# Reading an antibody interface with an Omegavirus DNA binding protein

The target is a DNA binding protein from Omegavirus: MPGIEPVPGTQSKLESKGTGTMDITALISTASEGLAWLEENADTAELDALRTRRGEARAAAHRAFVHANDDEDFNRAYDLLIAIDRY

The starting antibody Fv, numbered sequentially along each chain, is: VH: EVQLVQSGAEVKKPGESLKISCKGSGYSLTDDVIGWVRQMPGKGLEWMGDIIPETGGMTYSEKFKVQVTISADKSISTAYLQWSSLKASDTAMYYCARIMRDSGGSSIKVYDYWGQGTLVTVSS VL: DIVMTQTPLSLSVTPGQPASISCRSSQSLVDSGGRIVLHWYLQKPGQSPQLLIYKNSNRFSGVPDRFSGSGSGTDFTLKISRVEAEDVGVYYCSQGIQYPWTFGQGTKVEIK

Predicted structure:
Amino acid sequence: MPGIEPVPGTQSKLESKGTGTMDITALISTASEGLAWLEENADTAELDALRTRRGEARAAAHRAFVHANDDEDFNRAYDLLIAIDRY
Amino acid sequence: EVQLVQSGAEVKKPGESLKISCKGSGYSLTDDVIGWVRQMPGKGLEWMGDIIPETGGMTYSEKFKVQVTISADKSISTAYLQWSSLKASDTAMYYCARIMRDSGGSSIKVYDYWGQGTLVTVSS
Amino acid sequence: DIVMTQTPLSLSVTPGQPASISCRSSQSLVDSGGRIVLHWYLQKPGQSPQLLIYKNSNRFSGVPDRFSGSGSGTDFTLKISRVEAEDVGVYYCSQGIQYPWTFGQGTKVEIK
Repeated sequence: MPGIEPVPGTQSKLESKGTGTMDITALISTASEGLAWLEENADTAELDALRTRRGEARAAAHRAFVHANDDEDFNRAYDLLIAIDRY
Repeated sequence: EVQLVQSGAEVKKPGESLKISCKGSGYSLTDDVIGWVRQMPGKGLEWMGDIIPETGGMTYSEKFKVQVTISADKSISTAYLQWSSLKASDTAMYYCARIMRDSGGSSIKVYDYWGQGTLVTVSS
Repeated sequence: DIVMTQTPLSLSVTPGQPASISCRSSQSLVDSGGRIVLHWYLQKPGQSPQLLIYKNSNRFSGVPDRFSGSGSGTDFTLKISRVEAEDVGVYYCSQGIQYPWTFGQGTKVEIK
């Protein structure tokens, strides 16, 4: 589940899969916000909400990892993938 | 001392399955990204894919994604490369390698340490 | 995919003489931080590849200072100031700026 394919229902964004106009900063921001939500809500949220939010965060982080344009973004995406996986 | 130890050479027939391994010696792979690289006899190096053992997350070369499976078992610090049905054209040396980390623990997008290689021979 | 092209493919060198290997990429290897994500490996006979130079000009730990890398954009050079017998093998350039990571064809260096 981690790293290759999004959880069902988490990969519905149109035009988000290209390599030419990838906004790595936006992907990292999306993953970071998802992680923050998981940190705040993991103990109290419904399972469907957790699955959806974790899947969206993981998908964004993995795309940033694959398409990172420098070491700094590569490492941020790596660290996000590790952290999100804990939930 | 970082060391990646690969499983031994294999002689197989077409159609057989195979799983070869790459184990971190003296350390855990939990903070690594492990890549697999093919070298066909007398040829150069080809990147096949990599895995983050801690998460199981994989990135495949398009050329190899339907031909092999990359996996890991983090509890024993081991990454794997696997075929469900070998072909004679799979005859090659296969290396695992890790992405370099600097002294601060940050990854640099290059392989610094390589396993010793696993020679796979597939002959009819 | 980024194509990496090495020249020459084979090089025969008298011990103590310099050697130079060229690598060209089909696209710029400069990342968004301005760094050049071009690497050099040596594969000695019967051995695994070993890292020599990363990010164009940084020698990996334990690599002698007779090895140096330089270049810009799409044109890169590995120089060995004085070739020694232990330097024989196949040299590969590689890019790490984008997946799939790709390698040059290799340059075989021999002592004559």

All structures and binding effects here are predicted by computation, and none is measured in an experiment.

## The target's Asn69 loop and the helix around His62

Round 1. Light-chain Asp31 rests against target Asn69 and Asp70. What happens when D31E lengthens it by one carbon?

Result: The substitution is predicted to be severely damaging, and the starting design stays. The variant cannot be placed reliably on the target, so its contacts are unknown. Since the charge is unchanged, the extra length is the likely problem.

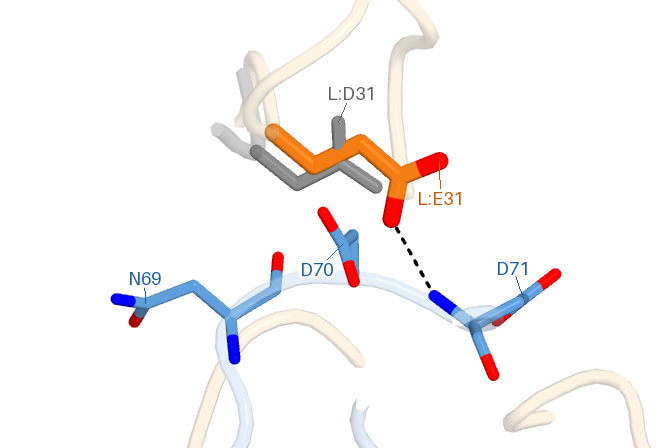
Light-chain D31E near target Asn69, Asp70 and Asp71, with the old side chain gray, the new one orange and target residues blue. The close-ups each come from a single predicted structure, whose polar contacts are dashed; only those that persist from model to model count as bonds in the text.

Round 2. Heavy-chain Gly57 has no consistent contact with the target. What does adding a methyl group through G57A do?

Result: The variant is superior by the score and becomes the best design so far. Ala57 only grazes target Arg58 and His62, but heavy-chain Thr55 gains a backbone hydrogen bond to target Arg58 and contact with Leu81. Heavy-chain Lys109 also gains a hydrogen bond to the backbone of target Asn69. Alanine is less flexible than glycine and may steady its loop.

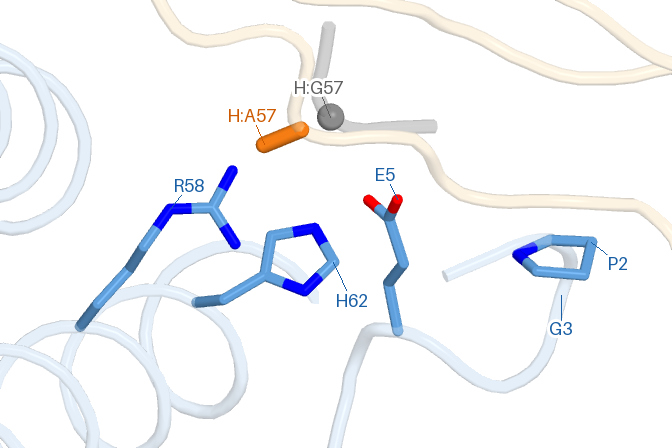
Heavy-chain G57A with target residues including Arg58 and His62.

Round 3. Heavy-chain Met58 makes a backbone hydrogen bond to target His62. How does the shorter, polar side chain of M58T fare?

Result: M58T is predicted to be advantageous and is carried forward. Thr58 makes the same backbone bond, so the contacts do not explain the gain.

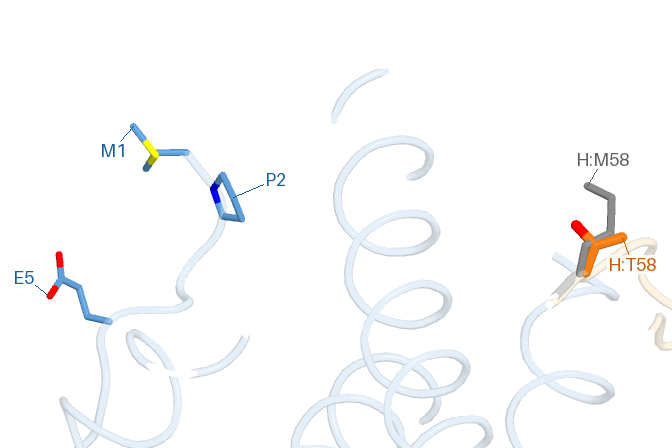
Heavy-chain M58T with target Met1, Pro2 and Glu5.

Round 4. With heavy-chain Thr58 now holding that bond to target His62, what follows when T58H introduces a ring?

Result: Histidine is predicted to be tolerated, with no clear gain, so threonine stays. The backbone bond persists, although neighboring heavy-chain Thr59 loses its hydrogen bond to target His62. The position may simply suit polar side chains better than methionine.

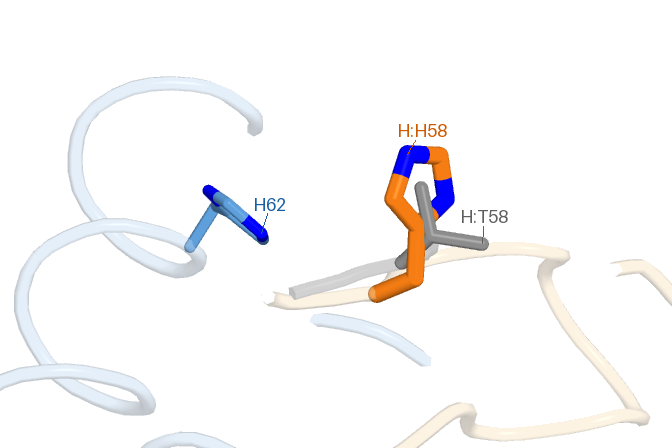
Heavy-chain T58H with target His62.

## The target's stretch from Asn69 to Asn75

Round 5. Heavy-chain Ile99 lies against target Phe74. What is the effect of I99N, which puts an amide of roughly similar size there?

Result: By the score, this variant is far inferior, and it is dropped. No dependable bound arrangement emerges. The aromatic ring probably needs a nonpolar partner, since burying an amide removes its hydrogen bonds to water without necessarily replacing them.

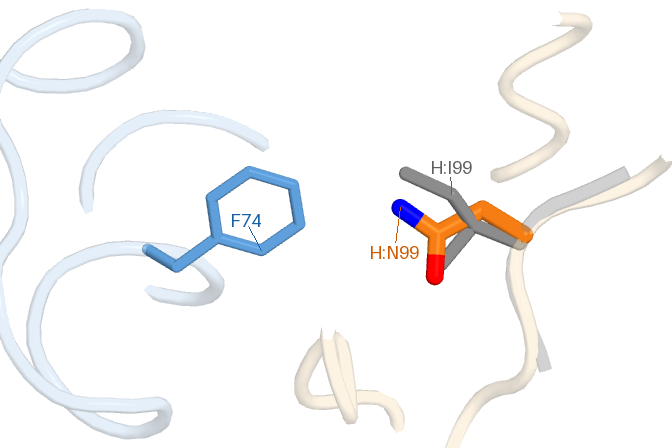
Heavy-chain I99N with target Phe74, the variant overlaid on the earlier design's pose.

Round 6. Light-chain Ser32 hydrogen-bonds to target Asn69 and Asp70 and also has a backbone bond to Asn69. How does S32N compare?

Result: Asparagine is superior by the score and joins the best design so far. It gives up the bond to Asp70, keeps those to Asn69 and now also nestles against Asn69. That closer fit plausibly outweighs the lost bond.

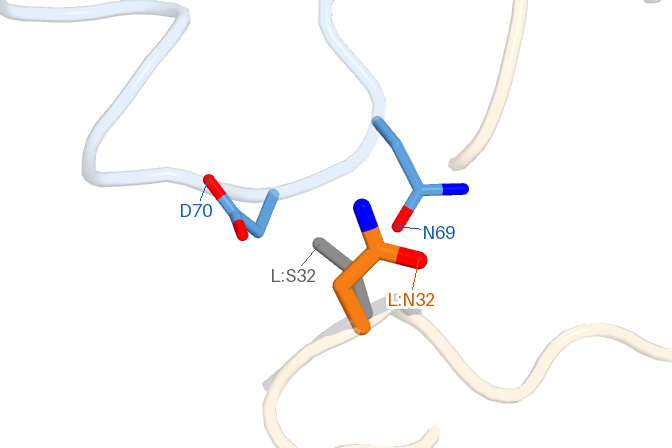
Light-chain S32N with target Asn69 and Asp70, the old binder overlaid on the new pose.

Round 7. Heavy-chain Ser106 just brushes target Asn75. What comes of S106E, with its longer, charged side chain?

Result: The two designs are about level by the score, and serine remains. Glu106 makes fuller contact with Asn75, a reminder that added contact need not improve predicted binding.

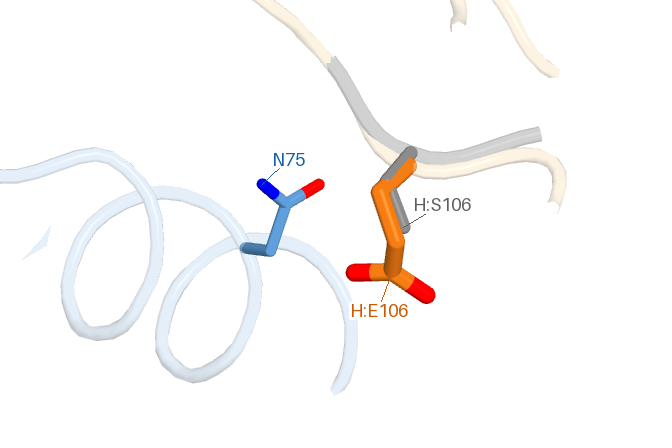
Heavy-chain S106E with target Asn75.

Round 8. Light-chain Lys55 forms a salt bridge with target Asp71. What if K55M replaces it with a similarly long, neutral side chain?

Result: The change is predicted to be damaging, so lysine is retained. Met55 hardly reaches Asp71, and light-chain Arg35 switches its salt bridge from target Glu72 to Asp71. Heavy-chain Asp32 and Arg101 gain hydrogen bonds to target Tyr78, which apparently do not compensate. The acidic pair seems best served when each member has a positive partner.

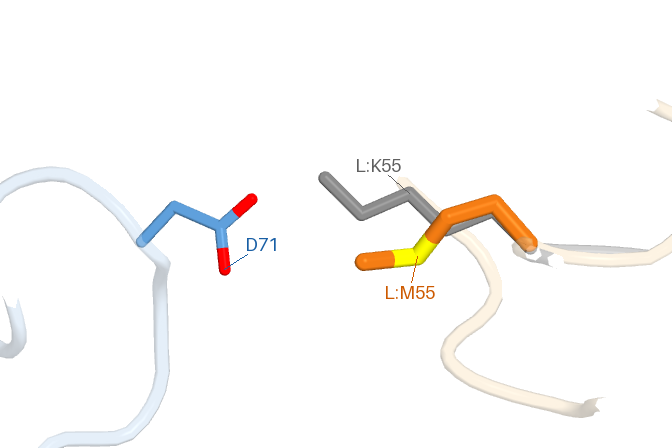
Light-chain K55M with target Asp71.

## The target's aromatic face: Phe65, Phe74 and Tyr78

Round 9. Heavy-chain Ile52 sits against target Phe65 and Tyr78. What does trimming one carbon with I52V do?

Result: Valine is inferior by the score and is not kept. It still meets both rings, but the backbone hydrogen bond to Tyr78 moves from heavy-chain Asp31 to Thr30, and heavy-chain Ala57 comes against target Leu81. These shifts suggest that the loops resettle around a less well filled space.

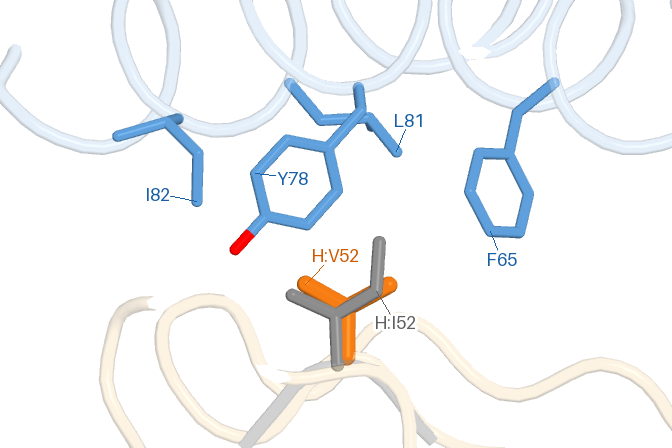
Heavy-chain I52V with target Phe65, Tyr78, Leu81 and Ile82.

Round 10. Against the same two rings, heavy-chain I52L keeps isoleucine's volume and moves its branch point. How does that shape fare?

Result: Leucine is predicted to be damaging, and Ile52 stays. Leu52 contacts target Tyr78 and Leu81 but leaves Phe65, while heavy-chain Val33 loses contact with Tyr78. Heavy-chain Ala57 gains contact with Leu81, and heavy-chain Arg101 a hydrogen bond to Tyr78. Taken with valine, this implies that both size and branching matter here.

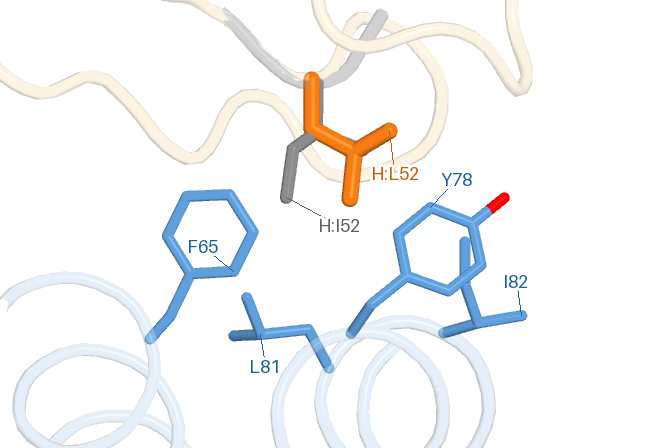
Heavy-chain I52L with target Phe65, Tyr78, Leu81 and Ile82.

Round 11. Heavy-chain Ser107 touches target Phe74 and makes a backbone hydrogen bond to Asn75. What happens when S107L makes it larger and nonpolar?

Result: The substitution is predicted to be advantageous and enters the best design so far. Leu107 preserves both interactions and also reaches target Tyr78. It probably helps by covering aromatic surface that serine leaves open.

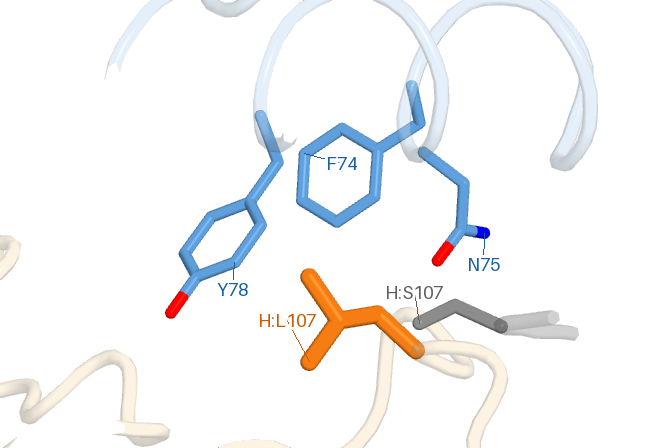
Heavy-chain S107L with target Phe74, Asn75 and Tyr78.

Round 12. Heavy-chain Leu107 spans target Phe74 and Tyr78. How does an aromatic ring, introduced by L107F, compare?

Result: The score barely separates them, so leucine stays. Phe107 retains leucine's contacts, including the backbone bond, and also leans on target Asn75. Reaching both rings appears to matter more than further bulk.

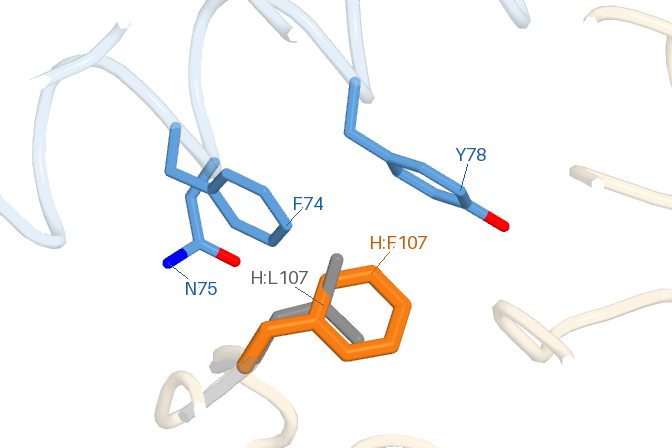
Heavy-chain L107F with target Phe74, Asn75 and Tyr78.

## The target's amides: Asn69 and Asn75

Round 13. Light-chain Asp31 still lies against target Asn69 and the negatively charged Asp70. What does reversing its charge with D31R do?

Result: Arginine is inferior by the score and is set aside. It only skims Asn69 and no longer contacts Asp70, while light-chain Asn32 and heavy-chain Lys109 lose their hydrogen bonds to Asn69. Longer side chains of either charge fare worse than aspartate, which suggests limited room.

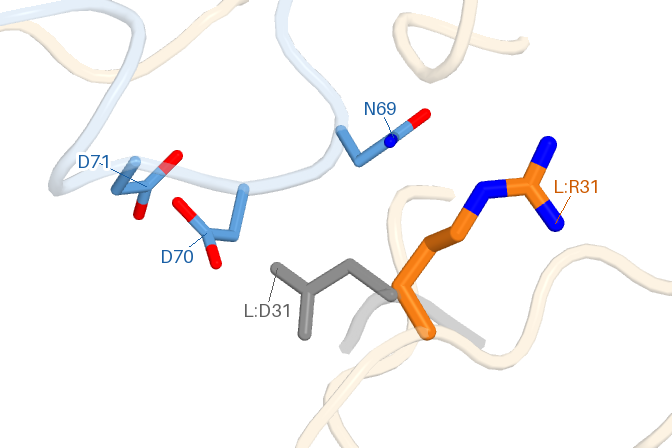
Light-chain D31R with target Asn69, Asp70 and Asp71.

Round 14. Light-chain Asn32 both presses against and hydrogen-bonds to target Asn69. What if N32L swaps its amide for a hydrocarbon of similar shape?

Result: N32L is predicted to be tolerated without clear benefit, and asparagine remains. Leu32 keeps close contact and a backbone bond with Asn69 but lacks the side-chain bond. Heavy-chain Lys109 and light-chain Asp31 lose their Asn69 contacts, while heavy-chain Thr55 gains one with target Leu81. The advantage over serine may therefore owe more to shape than to polarity.

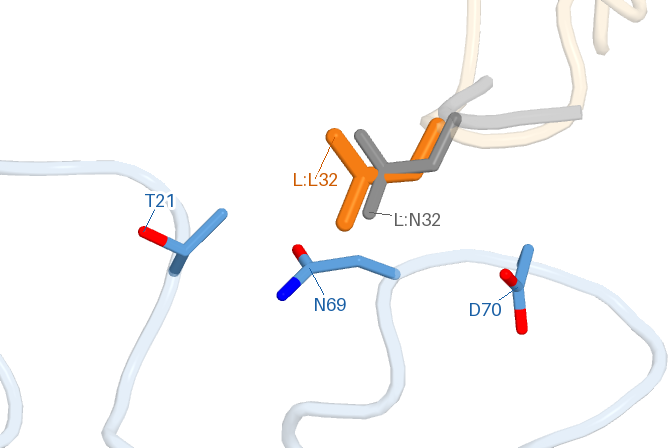
Light-chain N32L with target Thr21, Asn69 and Asp70.

Round 15. Heavy-chain Ser106 has only a glancing contact with target Asn75. What follows when S106G removes its side chain?

Result: The variant is about equal by the score, so serine stays. Gly106 still grazes Asn75, and heavy-chain Thr55 gains contact with target Leu81. With glycine, serine and glutamate faring alike, this side chain probably contributes little.

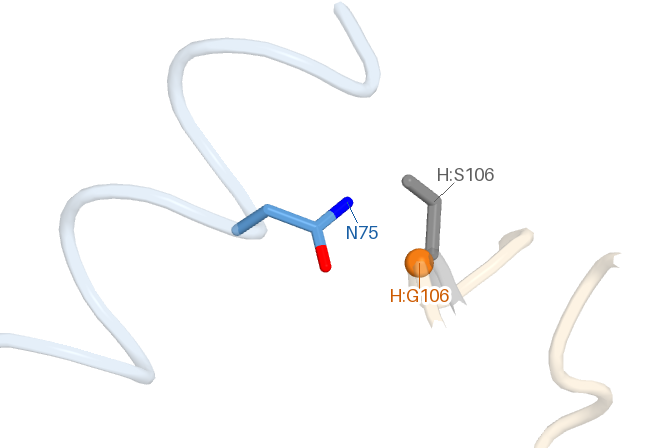
Heavy-chain S106G with target Asn75.

## The whole interface

The best design overall comes from round 11 and carries heavy-chain G57A, M58T and S107L with light-chain S32N. It is far superior to the start by the score, and its interface is predicted with confidence.

Its sequence is: VH: EVQLVQSGAEVKKPGESLKISCKGSGYSLTDDVIGWVRQMPGKGLEWMGDIIPETGATTYSEKFKVQVTISADKSISTAYLQWSSLKASDTAMYYCARIMRDSGGSLIKVYDYWGQGTLVTVSS VL: DIVMTQTPLSLSVTPGQPASISCRSSQSLVDNGGRIVLHWYLQKPGQSPQLLIYKNSNRFSGVPDRFSGSGSGTDFTLKISRVEAEDVGVYYCSQGIQYPWTFGQGTKVEIK

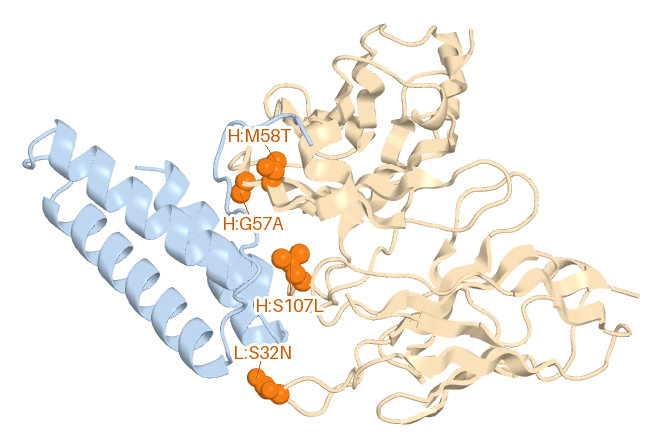
The final complex, with the target pale blue, the binder pale orange and side chains that differ from the start as orange spheres.

On the target's aromatic face, the predictions favor well-fitted nonpolar side chains: heavy-chain Ile52 against Phe65 and Tyr78, heavy-chain Ile99 against Phe74, and leucine or phenylalanine at heavy-chain 107 across Phe74 and Tyr78. Near target His62, they favor alanine over glycine at heavy-chain 57, and threonine or histidine at 58. Heavy-chain 106 appears permissive.

Along the target's polar stretch, they favor a short aspartate at light-chain 31, asparagine or leucine at light-chain 32 against target Asn69, and the positive charges of light-chain Lys55 and Arg35 opposite target Asp71 and Glu72.

The predictions argue against lengthening light-chain 31, neutralizing light-chain 55, making heavy-chain 99 polar, or trimming or rebranching heavy-chain 52, even when the substitution looks conservative.